# Fitting a nanobody to a Mesoplasma PTS EIIA protein

A glutamate sits among leucines on a helical face of the PTS EIIA type-4 domain-containing protein from Mesoplasma lactucae, placing a negative charge in an oily patch. The structures and binding effects described here are computed predictions, not laboratory findings.

Target sequence: MSLKTMVSILVVSHSHDLAKSTVDLIKEMKNSDFILDYIGGDHDRRLGTNAIEIKNKIKEIDQGDGVIIVPDIGSSILNARAAINLLSAENGNDASEYIKVFNGPFLEGLLAMVVVNDENETVNSLMDVGLETVINWKK

Starting nanobody: QVQLQESGGGLVQAGGSLRLSCVASGRPVSFNINVWFRQAPGKERKFVAAIINRKAYYAESVKGRFTISRDNAKNTVHLQMNSLKPEDTAVYYCHSFSRELVRFYWGKGTQVTVSS

Backbone model:
Amino acid sequence: MSLKTMVSILVVSHSHDLAKSTVDLIKEMKNSDFILDYIGGDHDRRLGTNAIEIKNKIKEIDQGDGVIIVPDIGSSILNARAAINLLSAENGNDASEYIKVFNGPFLEGLLAMVVVNDENETVNSLMDVGLETVINWKK
Amino acid sequence: QVQLQESGGGLVQAGGSLRLSCVASGRPVSFNINVWFRQAPGKERKFVAAIINRKAYYAESVKGRFTISRDNAKNTVHLQMNSLKPEDTAVYYCHSFSRELVRFYWGKGTQVTVSS
């Protein structure tokens, strides 16, 4: 019986249906009972509001082993990074040590991390798993 | 057009070994993620092993007993299963992702039965 917490994974998208459908597709492939959640939908168009919602979701789902945010496109990446900066300011620490933004292939990176994640993974080791899905291409 | 087919399942006594294969048929496609799942009767599908590009990952329940490998020349993924236990009884499915096609593929499964 394990008392260890696990890294949480947060899918971030501007589209509620994309975020939800992605999580619904992927959750059946989970290796263990970690938190896989999403945020997306009809948010205010104001930039700061989306970052605050992501920050609040991070605080809700972080079990003590950190969170990996998996964004779908560039603005979701920017909002995720802004959320980490807000959290750092709020906590008086460097939240980027425990909250990572995965900037690799959305679906295959998410699949790889969800399949592998368990109580033995850290945010750094799980990021490495996701980043192994990156394929070098010619310029 | 691309289909995955598992083979190598069967009935084996506890302590025995089996080697599963997953072969992609149809057009040639490179897979960068290959996963084995298993599903015991009345249970949820569970992760067994994955090879992500060149690195292998295992569920804790199979570490040290199972080995995943890929033969790129034959576009085949293998799961070598040693020291089999009755708890390993399940239908084993291969699942693959092709980055080139941005598509997921599933096999139809192969039954593994381990008798005590």

That glutamate is the target's Glu108. Numbering is sequential along each chain rather than following an antibody scheme. Each step changes the working design, the best nanobody so far, and is compared with it.

## Step 1: I33L/Y57R

Binder Ile33 in CDR1 touches target Glu108, and Tyr57 in CDR2 rests on target Val116 and Val129. What do leucine and arginine do there?

Result: The pair is predicted to destabilize the complex, and no reliable pose emerges. Arginine may suit the valines poorly, but either change could be responsible.

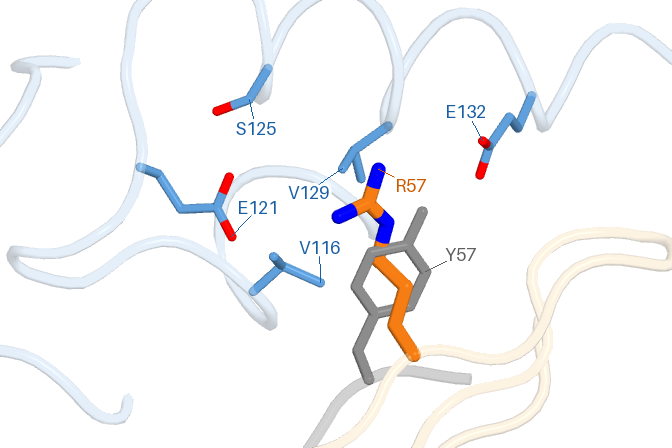
Y57R near target Val116 and Val129, with the old side chain gray, the new one orange and the target's residues blue. These views use one predicted model apiece and draw its polar contacts as dashes; the discussion ignores those that don't recur across predictions.

## Step 2: I52F

Ile52 in CDR2 lies against target Ala112 and Glu132. How does phenylalanine compare?

Result: This change is predicted to destabilize the complex greatly, leaving its placement uncertain. The ring probably needs more room than is available.

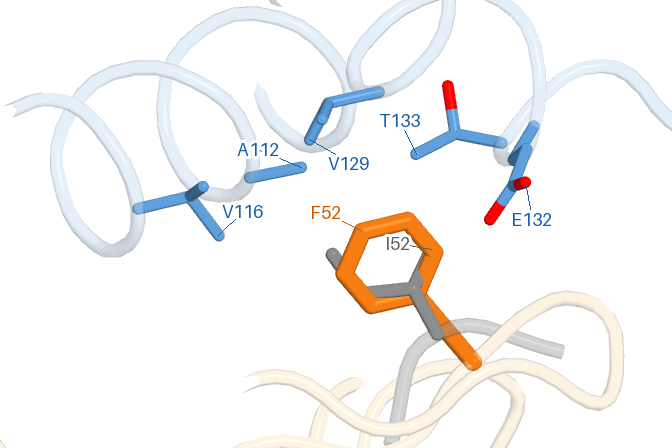
I52F laid onto the earlier pose, near target Ala112 and Glu132.

## Step 3: R54E/V102Q

Neither Arg54 in CDR2 nor Val102 in CDR3 steadily touches the target. What follows from glutamate and glutamine?

Result: Together they are predicted to stabilize the complex, and both enter the working design. Glu54 makes no steady contact, and Gln102 grazes target Leu107. Binder Arg99 gains hydrogen bonds to the backbone of target Thr133 and Asn136, so the benefit may be indirect.

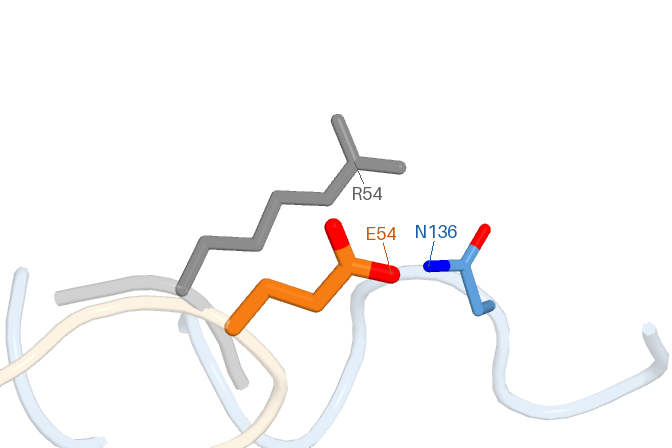
R54E near target Asn136.

## Step 4: N53W/Y57L

Asn53 in CDR2 now touches target Ile135, while Tyr57 covers the two valines. How do tryptophan and leucine fare?

Result: The prediction is a strongly destabilized complex without a dependable pose. Crowding at 53 and reduced coverage at 57 are both plausible causes.

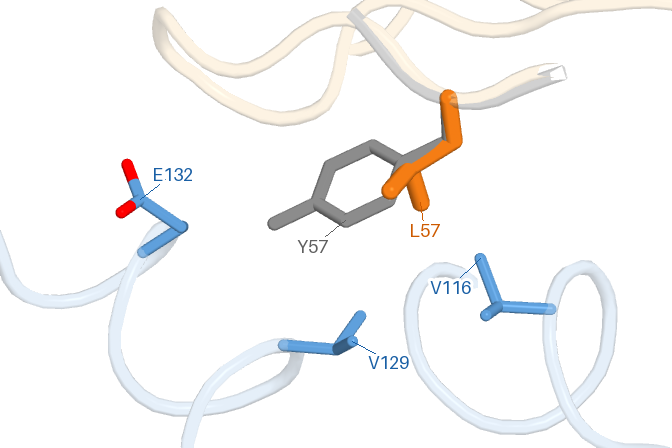
Y57L laid onto the earlier pose, near target Val116 and Val129.

## Step 5: Y57V

What happens when valine alone replaces Tyr57 over target Val116 and Val129?

Result: Valine is predicted to destabilize the complex severely. The nanobody shifts, Val57 meets target Val115, and binder Ile52 and Lys55 lose target Glu132. Hydrophobicity alone seems insufficient without the ring's reach.

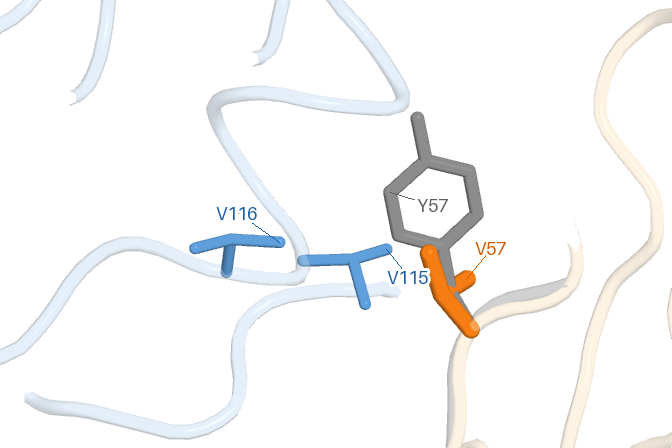
Y57V near target Val115 and Val116, with the old binder laid onto the new pose.

## Step 6: Y57D/F104V

Tyr57 covers the valines, and Phe104 in CDR3 nestles against target Leu25, Ile26, Leu107 and Leu111. What is the effect of aspartate and valine?

Result: A large destabilization is predicted, with no trustworthy pose. Both changes remove a ring from a hydrophobic surface, and their effects cannot be separated.

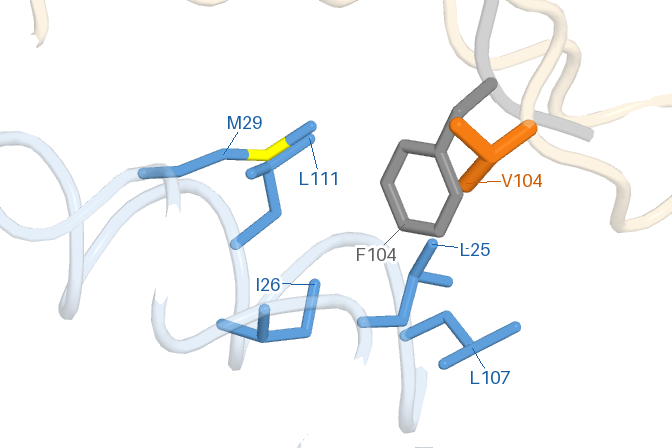
F104V near target Leu25, Ile26, Leu107 and Leu111.

## Step 7: R99V

Arg99 in CDR3 forms a salt bridge with target Glu108, touches Trp137 and hydrogen-bonds to the backbone of Thr133 and Asn136. How does valine compare?

Result: It is predicted to destabilize the complex sharply. In a shifted pose, Val99 still touches Glu108 but can make none of arginine's polar links, which likely explains the loss.

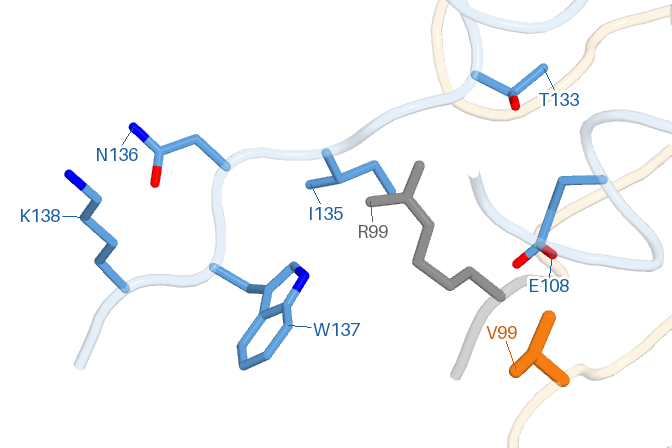
R99V near target Glu108, Thr133, Asn136 and Trp137.

## Step 8: N53H

Asn53 rests on target Ile135. What does histidine do in its place?

Result: The complex is predicted to be much less stable, and no clear pose forms. Even a modest ring may crowd this position.

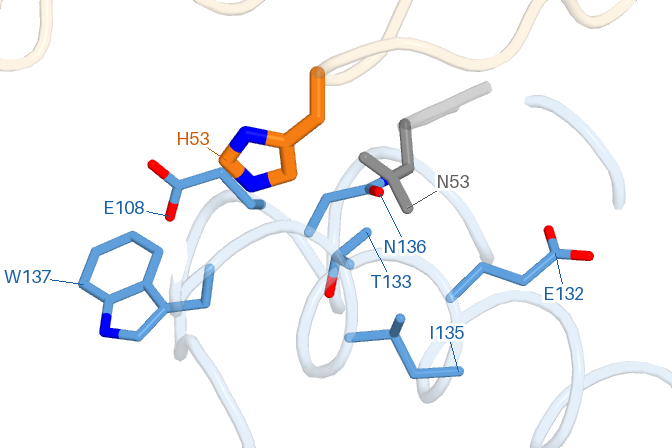
N53H near target Glu132, Ile135 and Asn136.

## Step 9: N53F/E54S/F97K/R99Y

Asn53 touches target Ile135, Glu54 has no steady partner, Phe97 in CDR3 lies on target Leu107 and Glu108, and Arg99 pairs with Glu108. What comes of changing all four?

Result: The set is predicted to destabilize the complex heavily, giving no credible pose. A ring at 53 and the loss of Arg99 echo earlier steps, though no single cause is isolated.

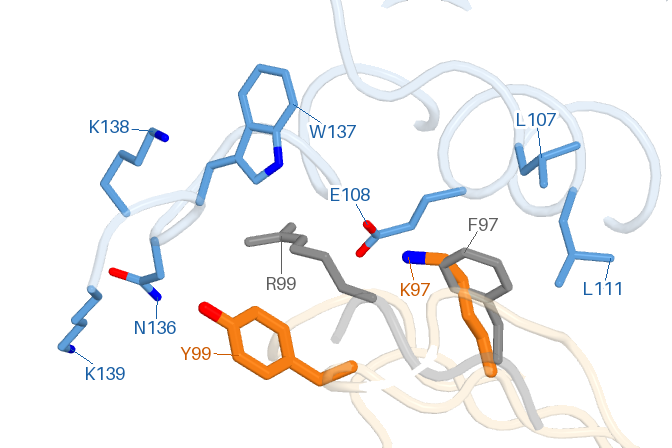
R99Y and F97K laid onto the earlier pose, near target Leu107, Glu108 and Trp137.

## Step 10: N32A/K55R/Q102Y/F104L

Asn32 in CDR1 touches target Glu108, Lys55 in CDR2 touches Glu132, Gln102 grazes Leu107, and Phe104 sits among the leucines. How does this combination fare?

Result: Destabilization is predicted. Arg55 forms a salt bridge with Glu132 and Tyr102 rests on Leu107, but Ala32 hardly reaches Glu108, Leu104 loses Ile26 and Leu107, and Arg99 loses its backbone hydrogen bonds. The losses apparently outweigh the gains.

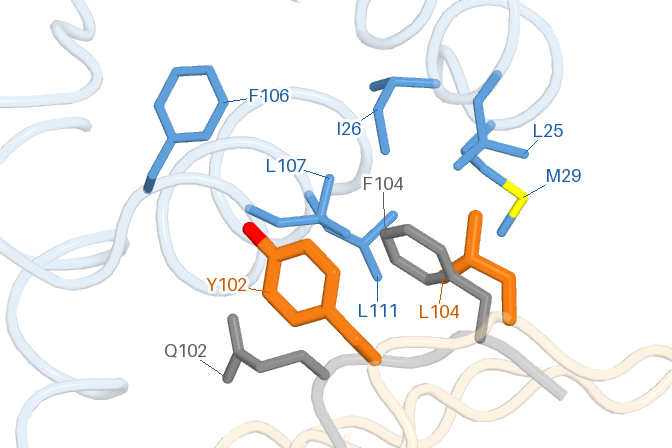
F104L and Q102Y near target Leu25, Ile26, Leu107 and Leu111.

## Step 11: N53G

Asn53 contacts target Ile135. What happens with glycine, which has no side chain?

Result: Glycine is predicted to stabilize the complex and joins the working design. It only brushes target Glu132 and Asn136, while binder Lys55 gains a salt bridge with Glu132 and Ile52 loses contact with it. Extra room or backbone freedom may let CDR2 settle.

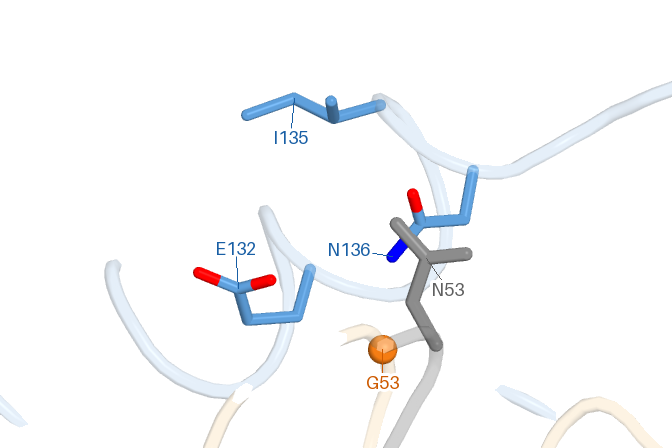
N53G near target Glu132, Ile135 and Asn136.

## Step 12: I33L/R99K

Ile33 lies on target Glu108, Leu111 and Ala112, and Arg99 links Glu108 to the target backbone. What do these chemically similar replacements do?

Result: They are predicted to destabilize the complex greatly, and the pose is unresolved. Lysine keeps the charge but lacks arginine's spread of hydrogen-bond donors; leucine's different branching may also matter.

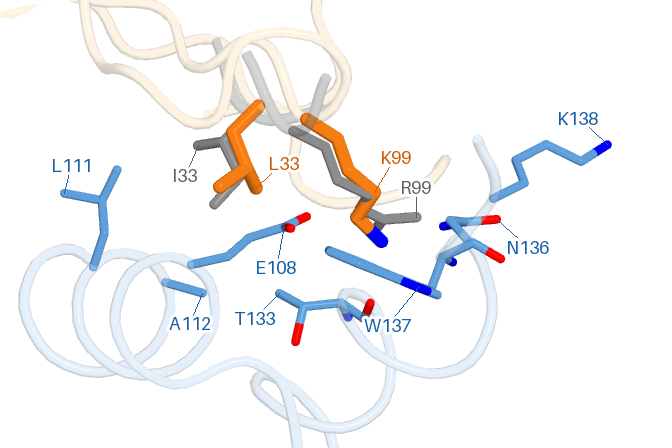
R99K and I33L laid onto the earlier pose, near target Glu108, Leu111 and Asn136.

## Step 13: N32S

Asn32 leans on target Glu108. How does serine compare?

Result: Predicted stability is essentially unchanged, so the working design keeps asparagine. Ser32 hydrogen-bonds to Glu108, perhaps just trading one contact for another.

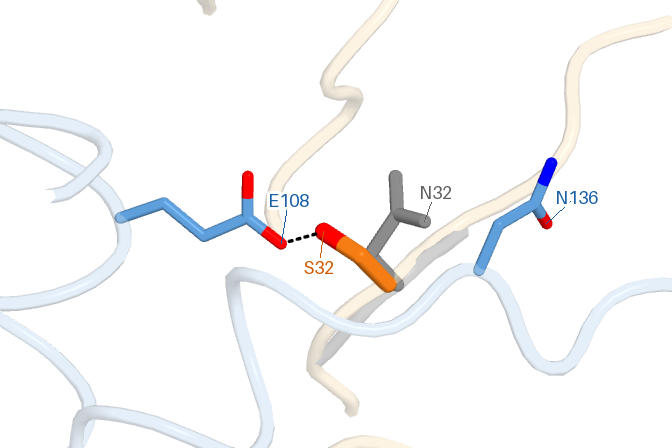
N32S near target Glu108 and Asn136.

## Step 14: R103E

Arg103 in CDR3 has no steady target contact. What does reversing its charge do?

Result: The change is predicted to leave stability about the same and is not kept. Glu103 also lacks a partner, which fits the neutral outcome.

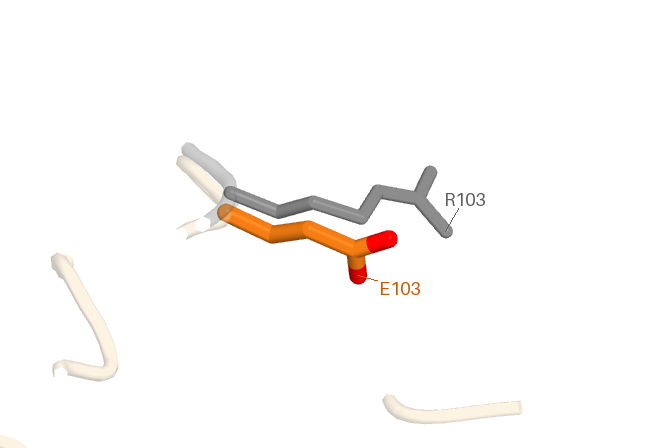
R103E, with no target residue close enough to be drawn.

## Step 15: G53L/A59I

Gly53 brushes target Glu132 and Asn136, while Ala59 in CDR2 makes no steady contact. What follows from leucine and isoleucine?

Result: The pair is predicted to destabilize the complex severely. Leu53 reaches target Glu108, Thr133, Asn136 and Trp137, and Ile59 grazes Asn31. However, the nanobody shifts, separating Lys55 from Glu132 and Tyr57 from Val129. Bulk at 53 is a likely cause, though it is not isolated.

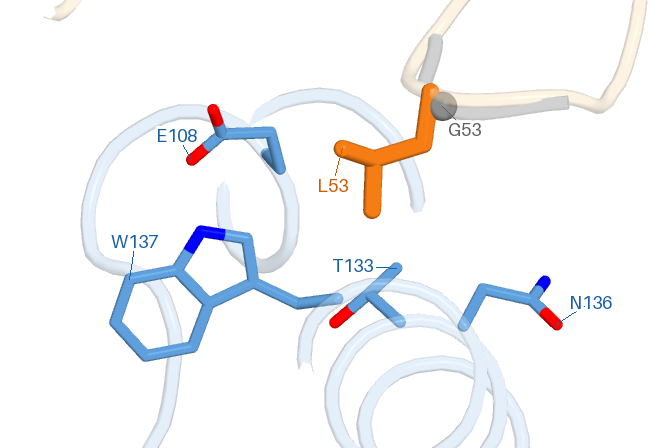
G53L near target Glu108, Thr133, Asn136 and Trp137, with the old binder laid onto the new pose.

## Step 16: N32S/N34S/E54I/R103E

Asn32 touches target Glu108, and Glu54 now skims Glu132 and Asn136. Asn34 in CDR1 and Arg103 have no steady partners. How do these changes act together?

Result: They are predicted to stabilize the complex, and all are kept. Ser32 hydrogen-bonds to Glu108 and joins Ile54 and binder Ser30 against target Trp137, which Arg99 releases. Ser34 and Glu103 make no steady contact. Since N32S and R103E were each neutral alone, Ile54 on the tryptophan is a plausible contributor, but its share is unknown.

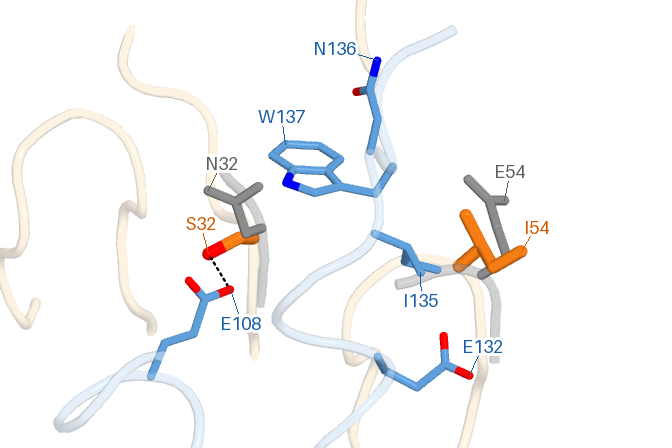
N32S and E54I near target Glu108 and Trp137.

## The final design

The best design overall carries N32S/N34S/N53G/R54I/V102Q/R103E. It is predicted to form a far more stable complex than the starting nanobody, with a confidently modelled interface.

Final nanobody: QVQLQESGGGLVQAGGSLRLSCVASGRPVSFSISVWFRQAPGKERKFVAAIIGIKAYYAESVKGRFTISRDNAKNTVHLQMNSLKPEDTAVYYCHSFSRELQEFYWGKGTQVTVSS

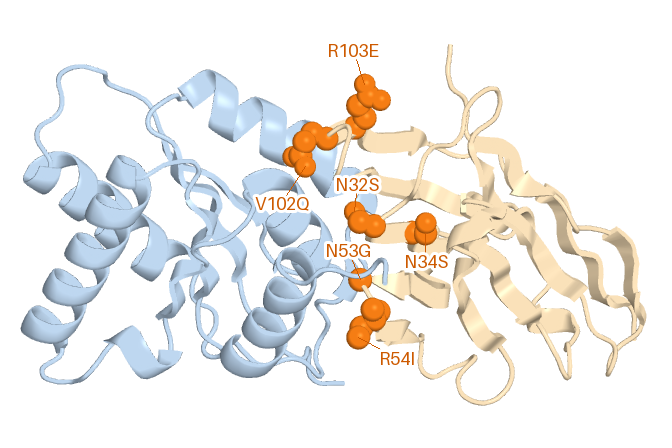
The final complex, with the target pale blue, the binder pale orange and side chains that differ from the start as orange spheres.

## What this target wants

The predictions favor arginine at binder position 99, pairing with target Glu108 and hydrogen-bonding to the backbone around Thr133. They also favor tyrosine at 57 over Val116 and Val129, isoleucine at 52 against Ala112, and glycine at 53.

With less direct support, they favor keeping Ile33, Phe97 and Phe104 on the patch around target Leu111, and placing serine at 32 and isoleucine at 54 beside Trp137. Framework Phe37, Phe47 and Trp106 cover target Met29 and Val115, but remain untested.

The models argue against bulk at 53, phenylalanine at 52, and giving up Tyr57 or Arg99. New contacts appear to be worth little when they come at the cost of these anchors.